# Designing a minibinder for a CHC2 zinc finger protein

The target is a CHC2 zinc finger domain-containing protein from Lachnospiraceae.

Target sequence: MSIFAKVKERVTAIDAFRYYGIAVNNKGMCCCPFHNDKHPSMKVDNRYHCFACGADGDVIDFVSNYFGLSIIDSVKKLNEDFFLGIEFGYDNGKTYR

Starting binder: MSEEIERLLRELRPYLSRRSIRRLRRLFEEGGLSPQEAGEAFAEIVLDEDAFLSLPFEFWESIEKRFRRIIERIYEARRQ

Predicted complex (target, then binder):
């Protein structure tokens, strides 16, 4: 199982949205963080999809786009922030907050 | 175009109130919104539709793509 699959198995988009401070209501809707959204236009679950601007993806895509990180650095950030314990070898010593 | 719209609305009918279906139909028929504005209007219309919001994400994603495709065609047609 790839490291990408391991992260996606353990962290949903809704988990990450809430962890990084984006309010998701009890119906799985949020204001889209990728355009100036005045009311909830984005559905979030294991993935996200905005009806207004068309932004969509999985949890890794969210971190990549929200923080401006490469895909691999987004995986590393999720691994660290959610304490997933996924091994990258000893050269996986970078830390992002 | 009209047939695509009615097919989409028919597929949505079990999950939306009659009022929400009318609002969606009017959204397509008036056609004055940009794709982003139309998407915001759609989200607002369905925000309280628990049955629709409880559908599997893949179904929801499919509906949005069909909605967007229709809206983009309407918007482009008005620009010509």

All structures and binding outcomes here are computed predictions, not measurements.

## Variant 1: E44W

Would E44W loosen the binder's predicted grip?

Result: Yes, the predicted grip loosens. Binder E44, in helix 3, rests against target H39. With tryptophan the complex cannot be modelled reliably, so any role for the added bulk or lost charge is a guess. E44 stays.

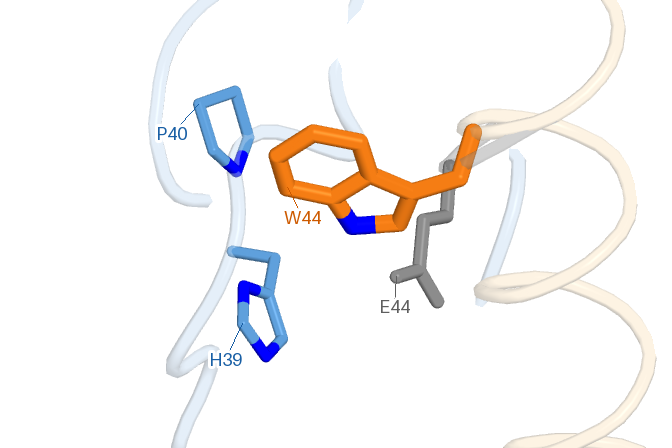
E44W beside target H39 and P40, with the old side chain gray, the new one orange and target residues blue. Each close-up shows one of several predicted models, with close polar atoms joined by dashes; the discussion ignores those that don't recur across predictions.

## Variant 2: E40K/L53Q

Does E40K/L53Q weaken the modelled interaction?

Result: Yes, it is predicted to weaken. Binder E40 hydrogen-bonds to target H35, while L53, in helix 4, lies against target K27 and M29. Lysine might seem better suited to the nearby target D37, but no dependable pose emerges, and neither change can be blamed alone. Both are dropped.

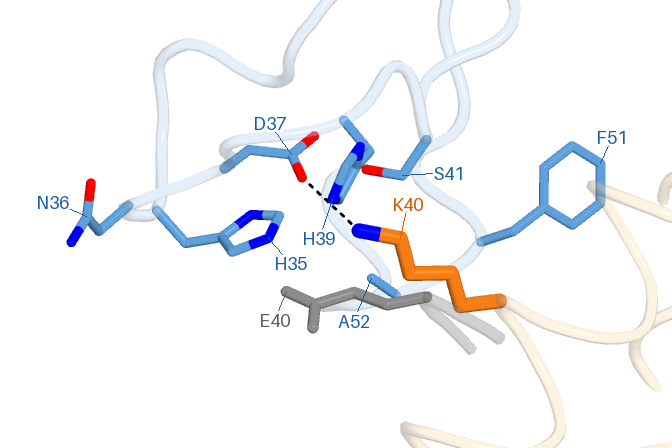
E40K near target H35, D37 and A52.

## Variant 3: L47E/E64N

Would L47E/E64N beat the working design in predicted binding?

Result: Most likely, yes. In helix 3, binder position 47 trades nonpolar contact with target M29 and P40 for a hydrogen bond to target H39. In helix 5, N64 keeps glutamate's hydrogen bond to target H49 and its packing on H49 and F51, without the charge. Either change could be responsible, and both enter the working design.

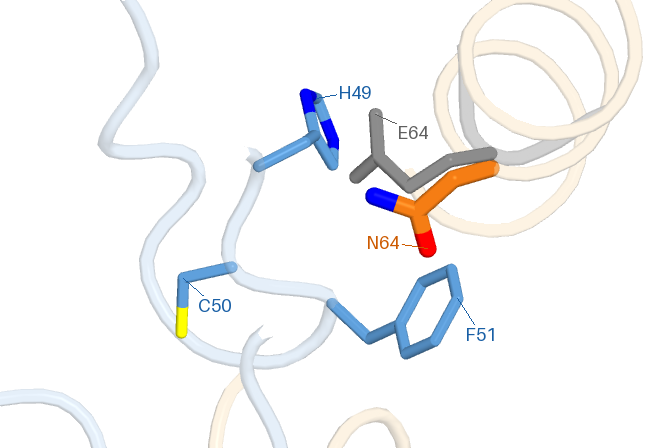
E64N beside target H49, C50 and F51.

## Variant 4: F42A/R68Q

How does F42A/R68Q affect predicted affinity?

Result: Predicted affinity falls. Binder F42 lies against target F51, and R68 hydrogen-bonds to the backbone of target A52. Losing the aromatic contact is a plausible cost, but the paired changes and an uncertain pose leave the cause open. Neither is kept.

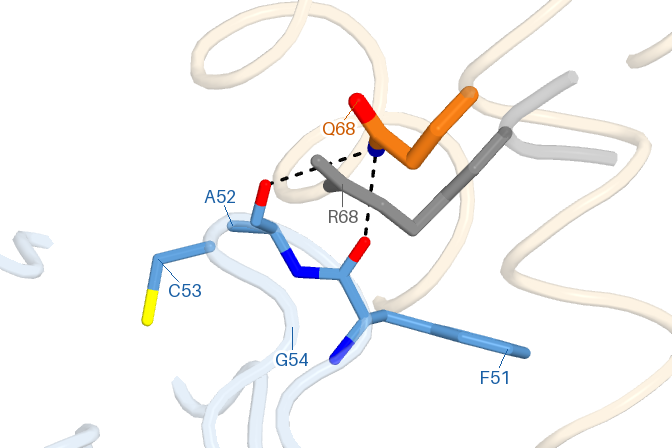
R68Q beside target F51 through G54.

## Variant 5: L53F/N64Y

Is L53F/N64Y a predicted gain in affinity?

Result: No, computed affinity drops sharply. Binder L53 touches target K27, and N64 fits against target H49 and F51. Larger aromatic rings may crowd either site, although there is no trustworthy pose to check. The working design stands.

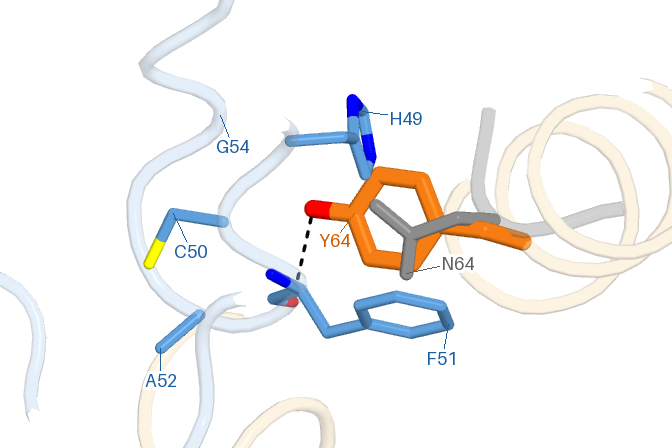
N64Y near target H49 and F51.

## Variant 6: F57W/R68M

Is predicted binding preserved with F57W/R68M?

Result: Yes, it is essentially preserved in the model. Binder F57, in helix 5, covers target R47, Y48 and H49, whereas tryptophan retains only R47. M68 gives up the hydrogen bond to target A52 and just grazes F51 and A52. Binder L53 picks up target M29, perhaps offsetting these losses. The pair is not adopted.

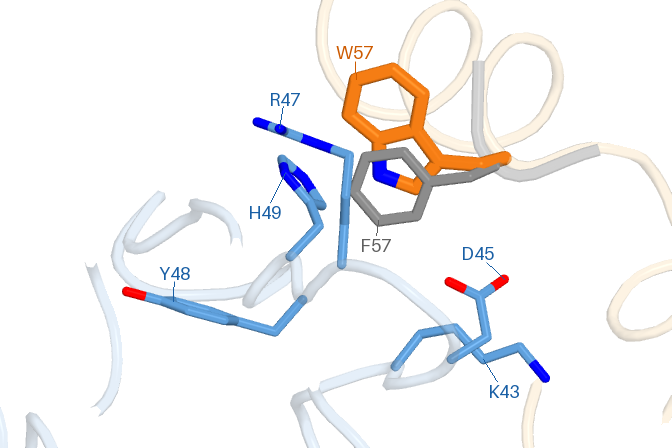
F57W near target R47, Y48 and H49.

## Variant 7: E40Y

Would E40Y cost the binder some of its predicted grip?

Result: Yes, the modelled grip slackens. Tyrosine removes a negative charge near target D37, yet the binder's placement becomes uncertain. Glutamate's hydrogen bond to target H35 may be worth more than relief from that repulsion. E40 stays.

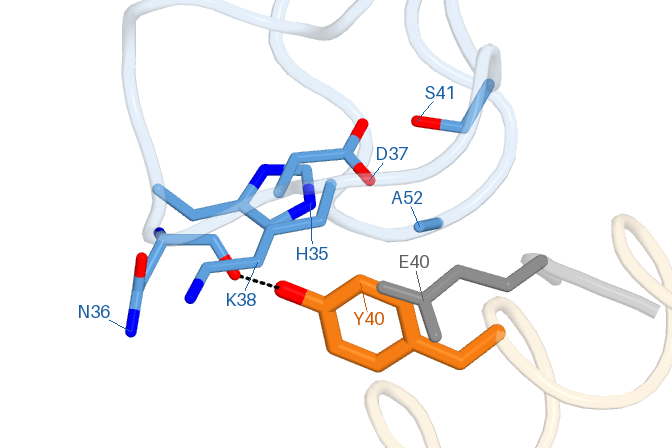
E40Y near target H35 and D37.

## Variant 8: F57W/N64F

Does F57W/N64F weaken the predicted interaction?

Result: Yes, the computed interaction is weaker. Both binder positions border target H49, and both side chains grow. Phenylalanine also cannot make N64's hydrogen bond to that histidine. Either feature may hurt, but the pose is too doubtful to tell. Both changes are discarded.

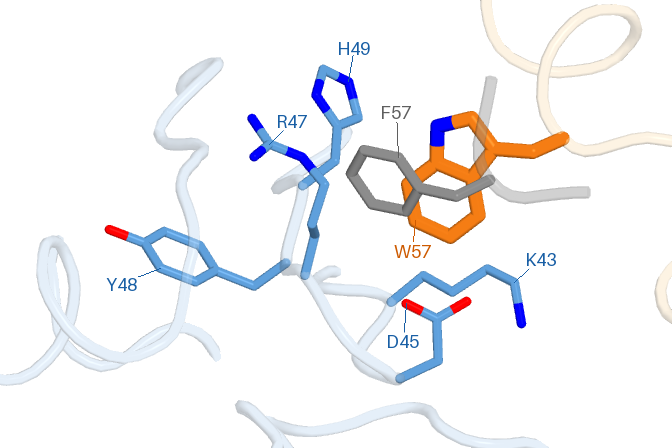
F57W beside target K43, D45 and R47 through H49.

## Variant 9: L53V

Would L53V outdo the working design in predicted binding?

Result: Most likely, and by a wide margin. Valine keeps the contact with target K27 but loses the backbone hydrogen bond to target K43. Binder F52 now settles against target K27 and M29. Binder E47 swaps its bond to target H39 for a backbone hydrogen bond to K27, and binder D50 loses its salt bridge to K27.

The shorter side chain appears to let its neighbours sit more snugly, outweighing the lost polar contacts. V53 joins the working design.

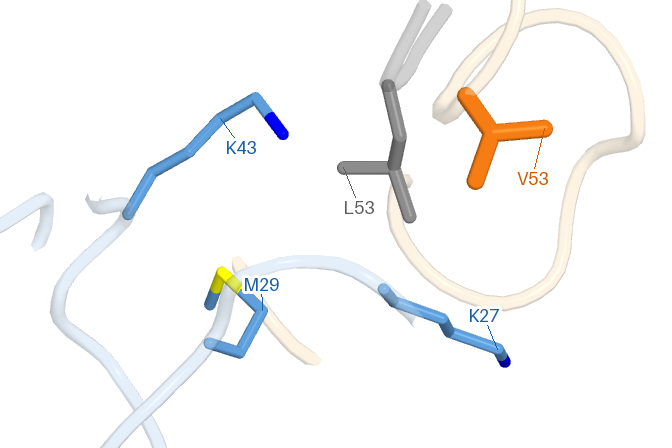
L53V beside target K27, M29 and K43.

## Variant 10: F57M/N64S

What does F57M/N64S do to predicted affinity?

Result: Predicted affinity declines. Binder M57 reaches target V44 but leaves H49. S64 still bonds to target H49, but lacks the hydrogen bond that N64 now makes to the target F51 backbone, probably because serine is shorter. Binder Q36 and E40 also lose target H35. Neither change is retained.

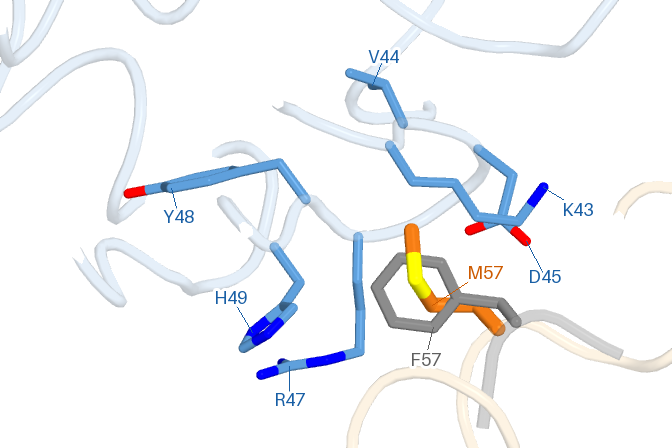
F57M among target K43 through D45 and R47 through H49.

## Variant 11: P35M/N64E

Does P35M/N64E bring a predicted gain in affinity?

Result: No, it greatly reduces predicted affinity. Binder P35 only brushes target A52, though proline may help shape helix 3. Glutamate at 64 lacks the amide donor that suits bonding to the target F51 backbone. With no credible pose, these effects cannot be separated. Both changes are set aside.

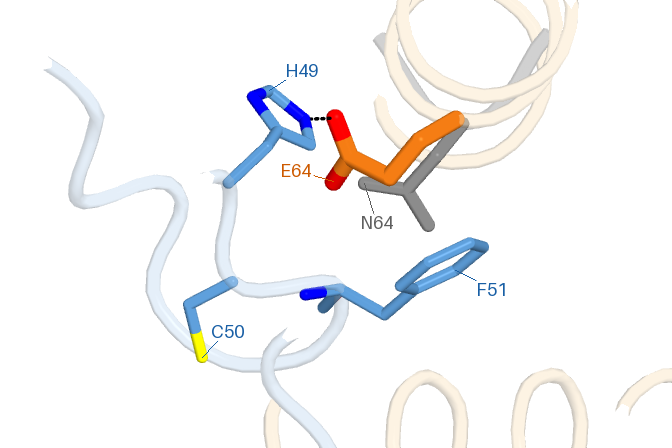
N64E beside target H49, C50 and F51.

## Variant 12: F52E/N64S

Does predicted binding hold up with F52E/N64S?

Result: No, predicted binding is reduced. Binder F52 nestles among target K27, M29, K43 and F51, whereas glutamate hardly reaches the lysines. This patch seems to prefer a nonpolar ring despite its positive charges. However, S64 again misses the target F51 backbone, so the cost may be shared. The working design is unchanged.

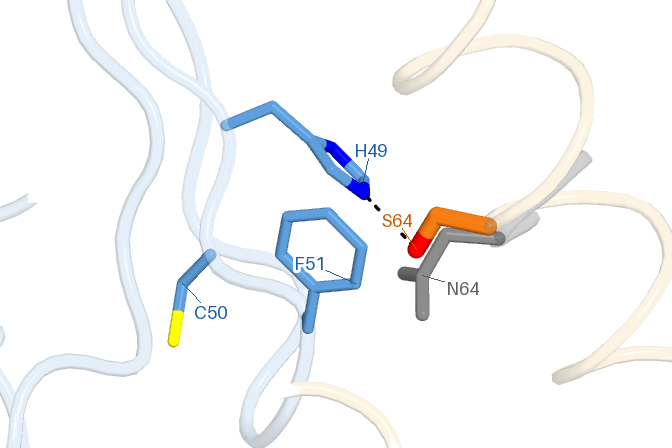
N64S beside target H49, C50 and F51.

## Variant 13: Q36I/R68M

Would Q36I/R68M loosen the predicted grip?

Result: No, the predicted grip tightens. Binder position 36 moves from target H35 and A52 to A52 and C53, small residues that should suit nonpolar isoleucine. M68 forfeits arginine's hydrogen bonds to the target A52 and C53 backbone, leaving only light contact. Binder E47 gains a hydrogen bond to target N25 and packing on K27 and M29. The contacts point toward I36, but its effect is not isolated. Both changes carry forward.

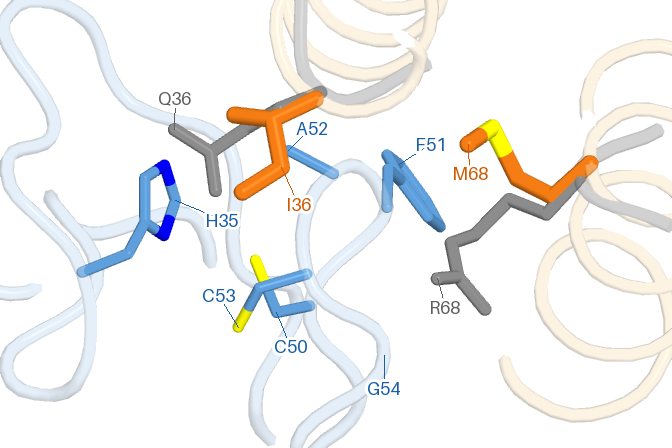
Q36I and R68M near target H35 and C50 through G54.

## Variant 14: F57W

Does F57W alone weaken the modelled interaction?

Result: Yes, it is predicted to be much weaker. Tryptophan touches the same target residues as phenylalanine: K43, D45, R47, Y48 and H49. However, binder W60 loses target K43, and binder E61 loses its salt bridge to target R47. The larger ring may displace these neighbours. Since variant 6 tolerates it, the cost seems to depend on the surrounding design. F57 stays.

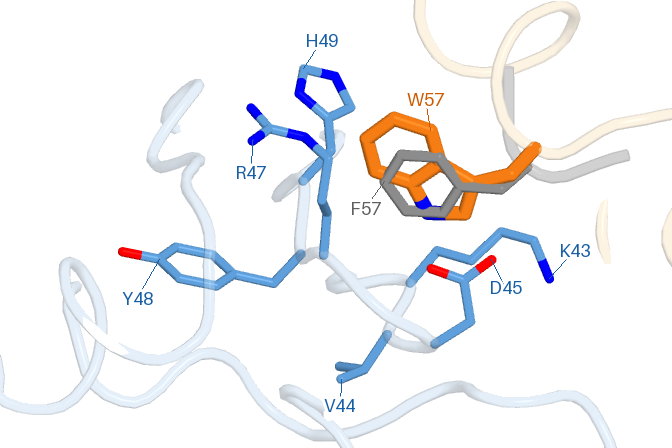
F57W among target K43, V44, D45, R47, Y48 and H49.

## Variant 15: V53L/F57W

Would V53L/F57W surpass the working design in predicted binding?

Result: Probably not; it falls far short. Binder position 53 shifts from target K27 to K43, and W57 lets go of target K43 and D45. Binder D50 regains its salt bridge to target K27, but binder E47 loses target N25 and K27. Restoring leucine does not rescue tryptophan, and neither is kept.

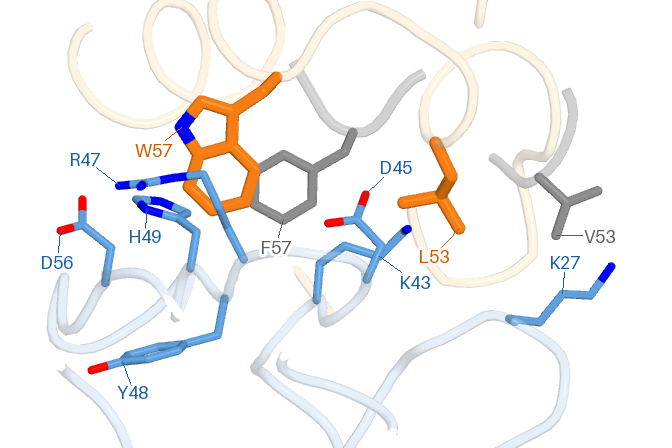
V53L and F57W near target K27, K43, R47 and H49.

## Variant 16: V53L

How does V53L alone affect predicted affinity?

Result: Predicted affinity falls steeply. Leucine touches target K43 as well as K27, and binder D50's salt bridge returns. Once more, binder E47 loses its hold on target N25 and K27. As variant 9 suggests, the longer side chain seems to prevent a better fit nearby. V53 stays.

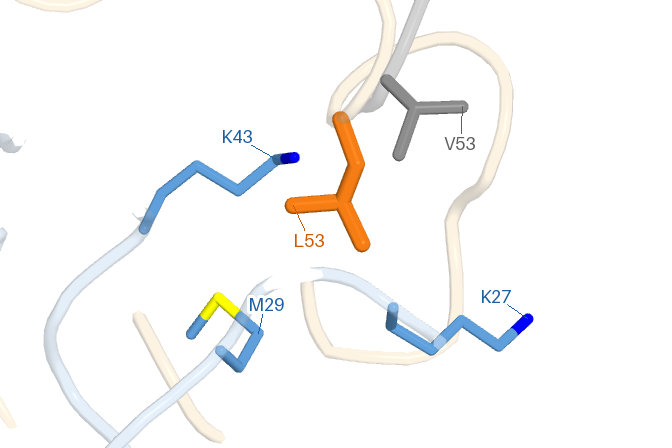
V53L near target K27, M29 and K43, with the previous binder overlaid on the new pose.

## What the target wants from a binder

The best design is variant 13, which carries Q36I/L47E/L53V/E64N/R68M. Its interface is modelled with confidence, and it is predicted to bind far better than the starting binder.

Final binder: MSEEIERLLRELRPYLSRRSIRRLRRLFEEGGLSPIEAGEAFAEIVEDEDAFVSLPFEFWESINKRFMRIIERIYEARRQ

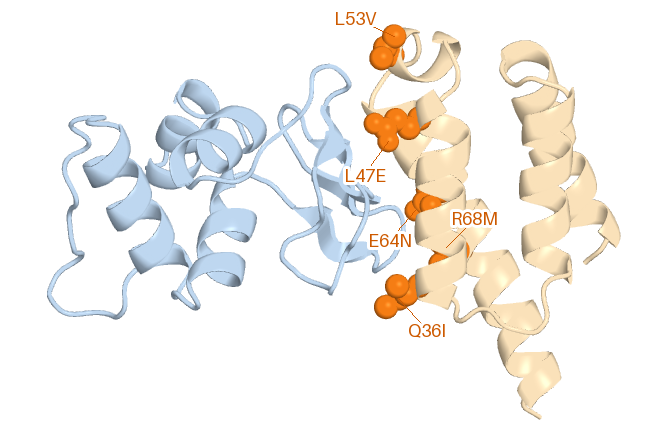
The final complex, with the target pale blue, the binder pale orange and changed side chains as orange spheres.

The predictions favor an aromatic core: binder F42, F52 and W60 against target F51, with F52 also covering target K27 and M29, and F57 spanning target K43 to H49. The clearest single preference is for compact valine at binder position 53, which seems to let E47 and F52 seat closely.

Around this core, they favor binder E40 bonding to target H35, E47 to target N25 and K27, and a small amide, N64, to target H49 and the F51 backbone. Nonpolar I36 suits target A52 and C53, while binder E61 and K65 form salt bridges with target R47 and D56, respectively. Evidence for positions 36, 47 and 64 comes only from paired changes, and arginine at 68 appears dispensable.

In the binder, the predictions argue against leucine at 53, tyrosine at 40 and tryptophan at 44 or, in the final setting, 57. Less directly, they discourage removing the rings at 42 and 52 or replacing N64. Extra bulk or a restored salt bridge tends not to pay when neighbouring residues lose their fit.